Student: What is the target, and where does the binder sit?

Tutor: It is a DUF5063 domain-containing protein from Chitinophagaceae. The site spans strands, loops and helices, mixing aromatic side chains with acidic ones. Binding effects here are predictions from assessing modelled interfaces, so neither structures nor outcomes are measured.

Student: The target sequence is: MSKIIATNEFTSFIDAARKYCSFVETYEAETPRTFILLSQNHLLSLYNLGNCMILMEEKSDKKFDVKLDELEFQKSLHFIADRLWDYRYYWYVFDPTAKKKDTDIVYGDLYEDLGAIYKYLKQSLLLYGLKSSDAKQNAVWDFKWNFDTHWSGHCANAICAIHYFLQKGR

The starting minibinder, our first baseline, is: GRFYDPLQSLYYNKAREILSAAELATTEREKRAVRKDYDEAEADVRRILPADVADALLNGIRAGI

Predicted starting complex, target first:
């Protein structure tokens, strides 16, 4: 348990997660274009470091009731929306590795991508910040599980969408 | 392939995430995590979508988890 928390990979991921959440909460970009460019840089770091993490065996069944402050969460979501302006909707194919007849064309939404990533990371950071070593073990598990199953796809989709948004806006 | 509007896409994506996580879940903790994801999605879906659409979507997710 403590060995994985002390690894350079996990320490680097936690640092990147804190930087992303702080960026969402406080950064005032001059333009929407600057905002999505900086967002992409954060997402690239998170995606790379998320891949480097290893899913731990869960060692504690102790449960912790950690919730985002709803007012602060909604403020952060509104802040994302205000900075994105029209850089929101894009097309993507799900699943791009399936046979053509088994794929769907769906809307992605950069607001949803950035917001979902923020929600998962912030929840896990709050849990990680508790004094209990059981809470920290559960947070470490949550970081990797949520990356693998929930927000890595949002991250990859957002990075791709931002690439094309930046190309079109020149 | 099928074409989805933004609202349909949002809930299609949520359903696909849960089903993908269910496919990966092997331990009891992982299975509990999938059920928690379902419970959260159910609350959102029932609040936002018409009841018949919500029921159809949620039944599809439940059948896969």
């Amino acid at each position: 348990m403590s060995k994985i928390i002390a690894t350079n990979e996990f320490t680097s991921f936690i640092d990147a997660a804190r930087k992303y959440c702080s960026f969402v909460e406080t950064y005032e970009a001059e333009t929407p274009r600057t905002f999505i460019l900086l967002s992409q840089n954060h997402l690239l770091s998170l995606y790379n470091l998320g891949n480097c993490m290893i899913l731990m065996e869960e060692k504690s069944d102790k449960k912790f009731d950690v919730k985002l402050d709803e007012l602060e969460f909604q403020k952060s979501l509104h802040f994302i929306a205000d900075r994105l302006w029209d850089y929101r909707y894009y097309w993507y194919v799900f699943d791009p590795t399936a046979k053509k007849k088994d794929t769907d064309i769906v809307y992605g939404d950069l607001y949803e991508d950035l917001g979902a990533i923020y929600k998962y990371l912030k929840q896990s950071l709050l849990l990680y910040g508790l004094k209990s070593s059981d809470a920290k073990q559960n947070a470490v598990w949550d970081f990797k599980w949520n990356f693998d199953t929930h927000w890595s796809g949002h991250c990859a989709n957002a990075i791709c969408a931002i690439h094309y948004f930046l190309q079109k806006g020149r | 392939g099928r074409f989805y509007d933004p609202l349909q896409s949002l809930y299609y994506n949520k359903a696909r995430e849960i089903l993908s996580a269910a496919e990966l879940a092997t331990t009891e903790r992982e299975k509990r995590a999938v059920r928690k994801d379902y419970d959260e999605a159910e609350a959102d879906v029932r609040r936002i979508l018409p009841a018949d659409v919500a029921d159809a979507l949620l039944n599809g997710i439940r059948a896969g988890i």

What does Arg29Lys do in the binder's second helix?

Tutor: The model finds this variant less likely to bind. Arg29 touches the target's Glu58, Asn138 and Trp141 and forms a salt bridge with Asp142. Lysine turns toward target Glu58, Lys59 and Asp61 instead, and leaving the target helix may be the cost.

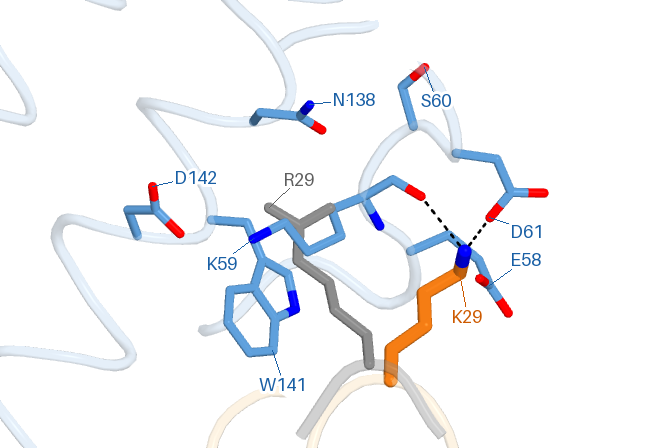
Arg29Lys near target Glu58, Asp61, Trp141 and Asp142, with the old side chain gray, the new orange and target residues blue. Dashes in these pictures mark polar contacts in a single prediction; the text counts only contacts that most of the models share.

Student: And Ala33Met, a turn further along?

Tutor: Its predicted chance of binding is about the same, so alanine stays. Both side chains lie against the target's Trp141 and Trp145, and methionine's extra length finds no new partner.

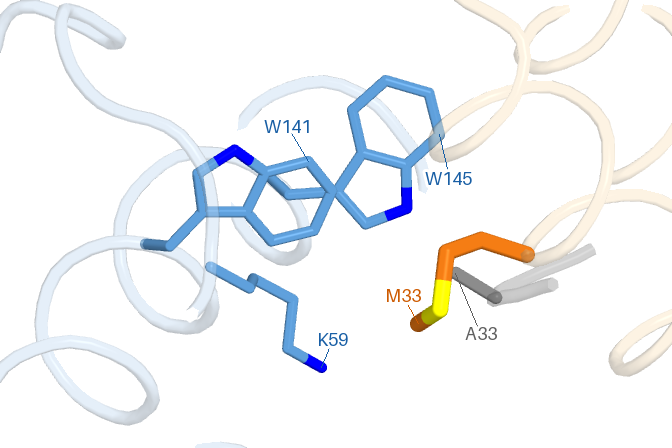
Ala33Met beside target Trp141 and Trp145.

Student: What about Pro6Ala, Ser9Trp and Asp37Thr together?

Tutor: Binding becomes less likely, by the model. Ala6 gives up proline's packing on target Tyr89 and Tyr107. Trp9 reaches target Trp91 but loses serine's hydrogen bond to the Tyr107 backbone, and Thr37 loses the hydrogen bond to target His150. Any of these could matter.

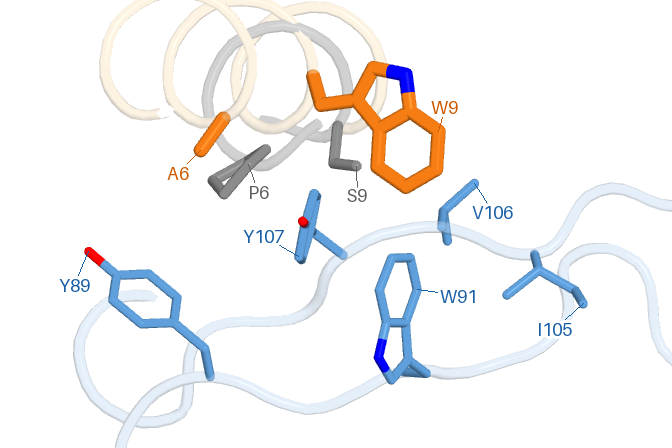
Ser9Trp and Pro6Ala near target Tyr89, Trp91 and Tyr107.

Student: How does Glu30Met fare in the second helix?

Tutor: The model rates it more likely to bind, and it becomes the baseline. Both residues rest on the target's Trp141 and Trp145. A flexible, nonpolar chain probably suits those rings better than a carboxylate, which is costly to shield from water.

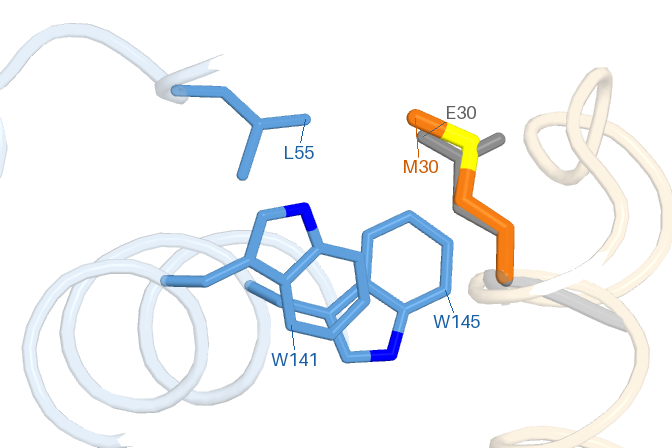
Glu30Met with target Leu55, Trp141 and Trp145.

Student: What happens with Lys14Arg in the first helix?

Tutor: The predicted likelihood of binding hardly moves, and the baseline stands. The charge is preserved, and neither side chain holds a steady target contact here.

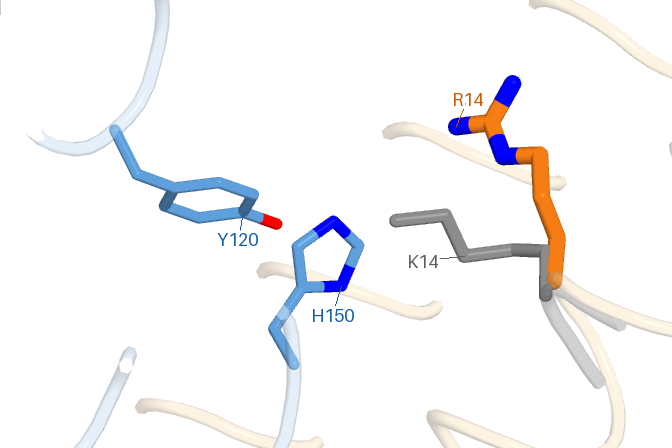
Lys14Arg near target Tyr120 and His150.

Student: And Asp5Thr, in the binder's opening loop?

Tutor: It is about as likely to bind, by the model, and is not kept. Either residue only grazes target Tyr107. Binder Asn13 gains packing on target Tyr92, while the loop's backbone hydrogen bonds to target Ile105 disappear, as does binder Tyr12's bond to target Asp104.

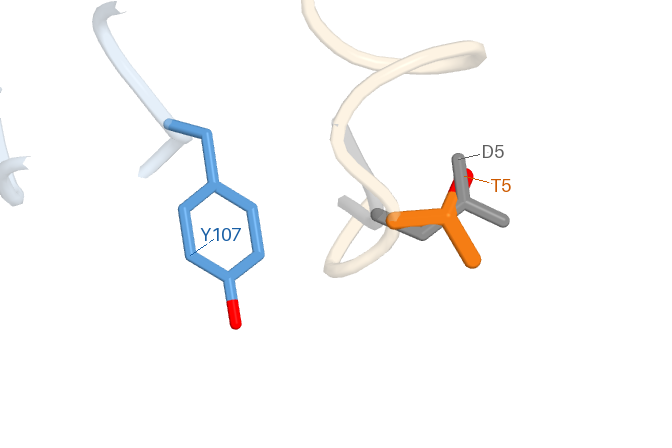
Asp5Thr next to target Tyr107.

Student: Does Gln8Glu change anything?

Tutor: The model sees no real difference in the chance of binding, so glutamine stays. Neither residue engages the target from this first-helix position, which may be why the added charge matters little.

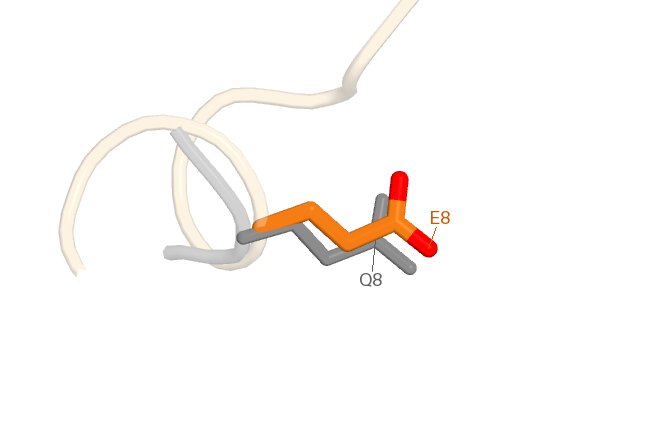
Gln8Glu, with no target residue close enough to draw.

Student: What does Met30Phe do?

Tutor: This variant is far less likely to bind, according to the model. Methionine contacts both target tryptophans, whereas phenylalanine keeps Trp141, leaves Trp145 and meets Lys59. Binder Arg29 also loses target Glu58, Trp141 and Asp142. A rigid ring seems unable to fit where a flexible chain does.

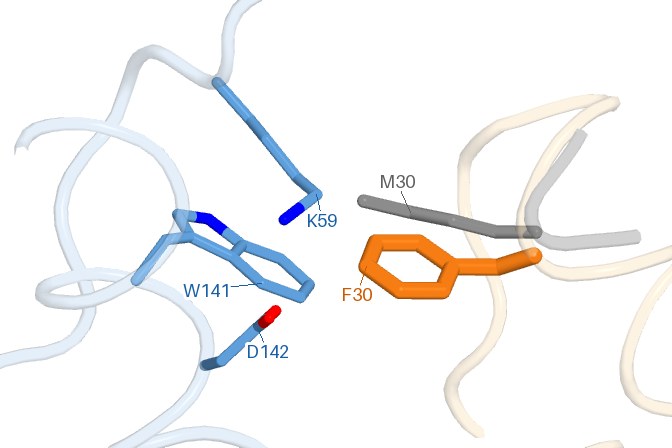
Met30Phe near target Lys59, Trp141 and Asp142, with the old binder laid onto the new pose.

Student: How about Pro6Val, Ala25Phe and Glu40Ala?

Tutor: The predicted chance of binding falls sharply. In the baseline, Pro6 sits on target Tyr89 and Tyr107, Ala25 brushes Trp145 from the loop between the binder's helices, and Glu40 pairs with target Lys119. The variant cannot be placed reliably, so its contacts cannot identify a cause.

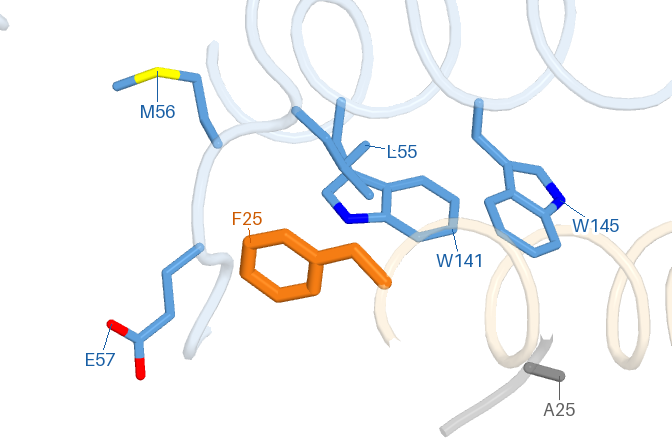
Ala25Phe near target Leu55, Trp141 and Trp145, with the variant laid onto the earlier design's pose.

Student: And Leu24Tyr, late in the first helix?

Tutor: By the model, it is less likely to bind. Leucine lightly touches target Trp145 and Thr149, while tyrosine finds no stable partner. So small a contact change explains little.

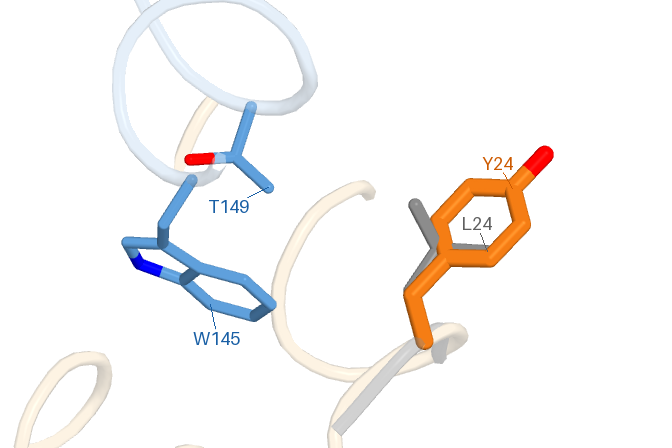
Leu24Tyr near target Trp145 and Thr149.

Student: What about Arg2Lys in the opening loop?

Tutor: Binding is predicted to be about equally likely, and arginine stays. Lysine keeps the backbone hydrogen bond to target Ile105 but drops the salt bridge to Asp104, and binder Arg32 loses its bridge to target Asp61. Those charge pairs appear dispensable.

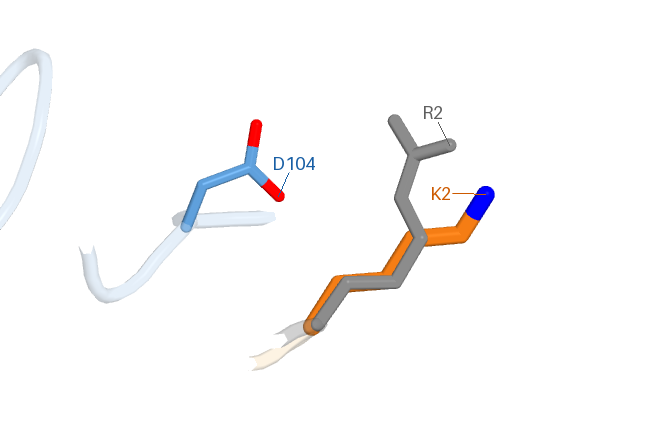
Arg2Lys beside target Asp104.

Student: What comes of Tyr12Gly, Ala21Lys and Arg32Asn?

Tutor: The model makes binding much less likely and settles on no trustworthy arrangement. The mutations remove Tyr12's contacts with target Phe94, Asp104 and Val106, put a long charged chain where Ala21 meets target Thr149, and neutralize the partner of target Asp61. Glycine may also loosen the helix, but these effects cannot be separated.

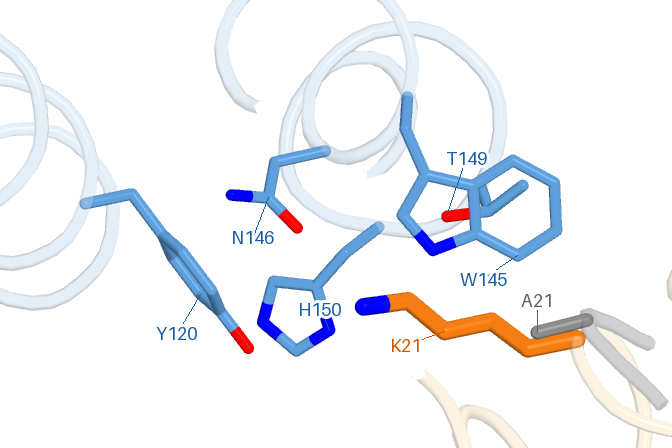
Ala21Lys near target Trp145, Thr149 and His150.

Student: And Ala15Gly with Arg29Lys and Met30Ala?

Tutor: That combination is less likely to bind, in the prediction. Position 15 has no steady target contact either way. Lys29 keeps target Glu58 and Trp141 and hydrogen-bonds to Asn138, but loses Asp142. Ala30 still touches both target tryptophans, with less surface to offer. Thinner packing or a more flexible helix could contribute.

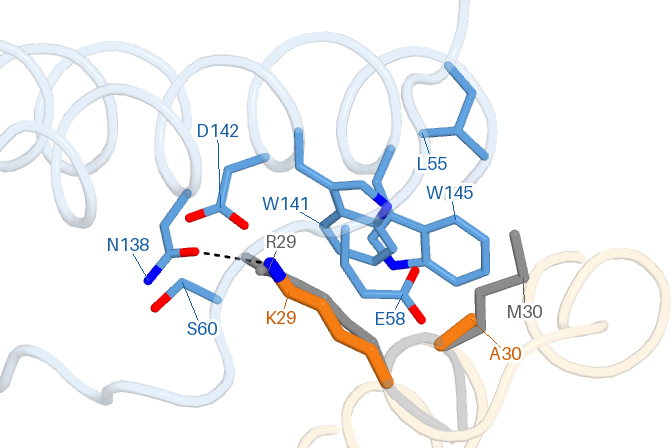
Arg29Lys and Met30Ala near target Glu58, Asn138, Trp141 and Trp145.

Student: What does Leu10Ile do in the first helix?

Tutor: It lowers the modelled likelihood of binding. Both residues lean on target Glu112, so the contacts do not explain it. Isoleucine branches closer to the backbone, which may suit this helical position less well.

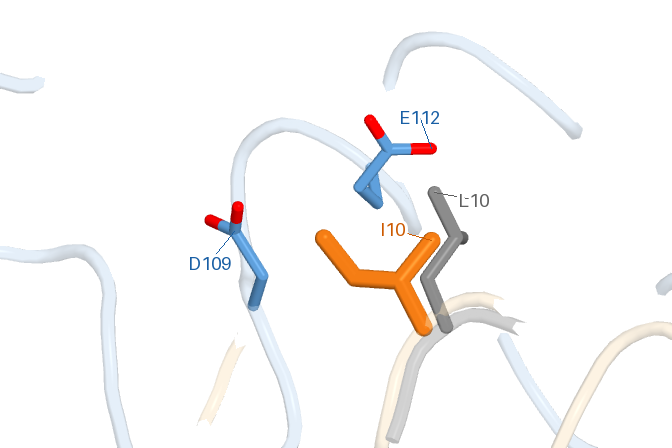
Leu10Ile near target Asp109 and Glu112.

Student: What about Asp5Thr, Lys14Arg and Arg29Lys together?

Tutor: This variant is more likely to bind, by the model, and all three mutations enter the baseline. Arg14 now hydrogen-bonds to target Tyr120 and His150. Lys29 keeps target Glu58 and Trp141 while releasing Asn138 and Asp142. Thr5 still just skims target Tyr107, and the loop's backbone bonds to Ile105 go, but binder Asn13 gains contacts with target Tyr92, Phe94 and the Tyr107 backbone. None of these mutations helped alone, which suggests their effects depend on their surroundings.

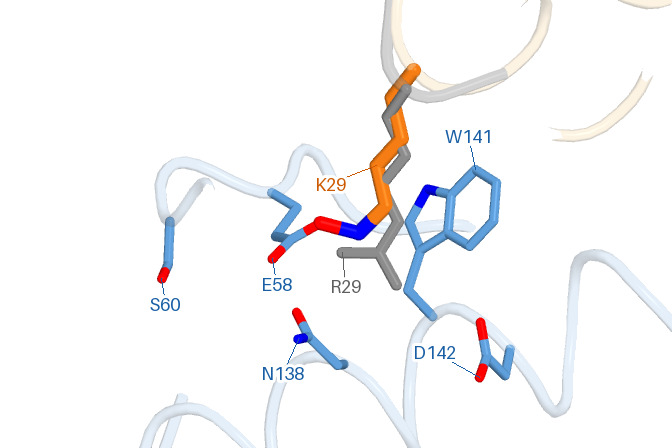
Arg29Lys near target Glu58, Asn138, Trp141 and Asp142.

Student: How do Phe3His, Arg16Leu and Ala21Pro fare?

Tutor: Binding is far less likely, says the model, which cannot position this variant with confidence. In the baseline, Phe3 rests on target Tyr107, Arg16 on Phe94 while bonding to the Asp102 backbone, and Ala21 on Thr149. Proline can disrupt a helix from within, though no mutation is isolated here.

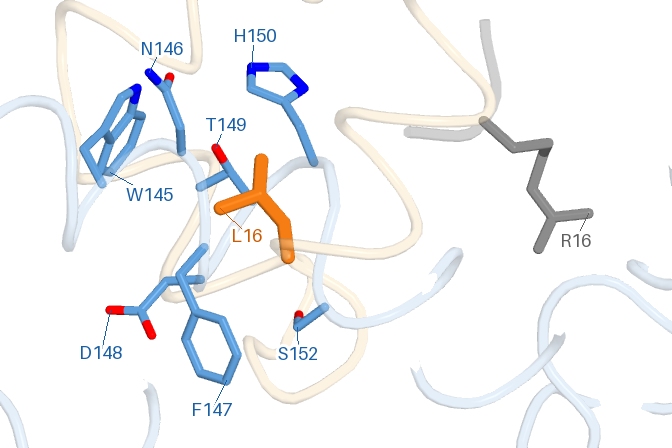
Arg16Leu with target Trp145, Thr149 and His150, the variant laid onto the earlier design's pose.

Student: And Tyr12Ile by itself?

Tutor: The predicted chance of binding drops. Tyrosine packs against target Val106, which isoleucine scarcely reaches, and binder Asn13 and Glu17 both lose target Phe94. The long aromatic side chain probably helps seat the first helix.

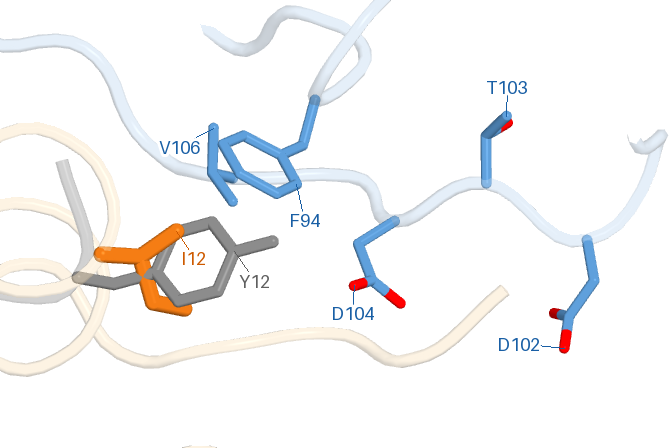
Tyr12Ile near target Phe94, Asp104 and Val106.

Student: What happens with Lys29Asn, Arg32Lys and Ala33Leu?

Tutor: The model judges them less likely to bind than the baseline. Asn29 loses target Glu58 and Trp141, perhaps through being too short, and Lys32 loses a faint touch on Asp61. Leu33 packs on both target tryptophans and the opening loop regains its bonds to target Ile105, but these gains do not rescue the set.

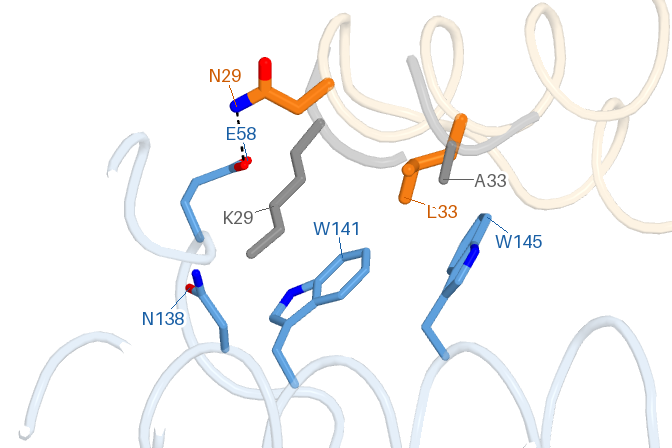
Lys29Asn and Ala33Leu near target Glu58, Trp141 and Trp145.

Student: And Lys29Arg?

Tutor: Restoring arginine makes binding less likely, by the model. It recovers the bonds to target Asn138 and Asp142 but leaves Glu58. Meanwhile, binder Arg14 loses target Tyr120 and His150, and binder Asn13 loses Phe94. Lysine is therefore favored in this background, unlike in the starting design, possibly because it lets the first helix make those contacts.

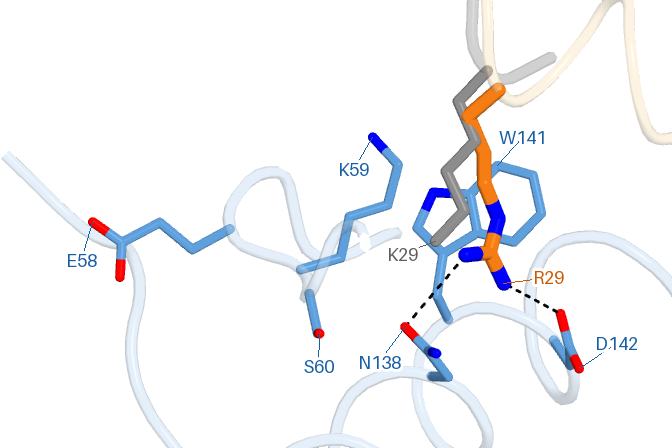
Lys29Arg near target Glu58, Asn138, Trp141 and Asp142.

Student: Which design comes out best overall?

Tutor: The one carrying Asp5Thr, Lys14Arg, Arg29Lys and Glu30Met. The model is confident in its interface and finds it far more likely to bind than the start. Its sequence is: GRFYTPLQSLYYNRAREILSAAELATTEKMKRAVRKDYDEAEADVRRILPADVADALLNGIRAGI

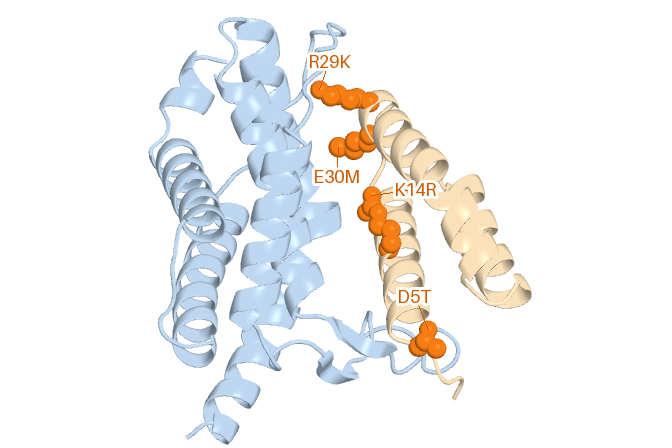
The final complex, with the target pale blue, the binder pale orange and side chains differing from the start as orange spheres.

Student: So what does this target want from a binder?

Tutor: The predictions favor a flexible, nonpolar methionine at binder position 30, against target Trp141 and Trp145, rather than glutamate or a rigid ring. Beside it, position 29 suits a long positive chain reaching target Glu58 and Trp141. Lysine is preferred there alongside Thr5 and Arg14, where Arg14 can hydrogen-bond to target Tyr120 and His150.

Along the first helix, they favor Leu10 against target Glu112 and Tyr12 against Val106, with isoleucine to be avoided at both. The best design also keeps Pro6 on target Tyr89 and Tyr107, polar Ser9 and Asn13 at the Tyr107 backbone, Arg16 and Glu17 on Phe94, and small Ala21 on Thr149, while Asp37 bonds to His150 from the second helix. None of those is varied alone, so their individual importance is less certain.

Binder positions 2, 8 and 33 tolerate the single swaps tried. The predictions argue against tyrosine at position 24 and suggest caution with glycine or proline inside a helix. They also favor judging each side chain in context, since a restored salt bridge can come with losses elsewhere in the interface.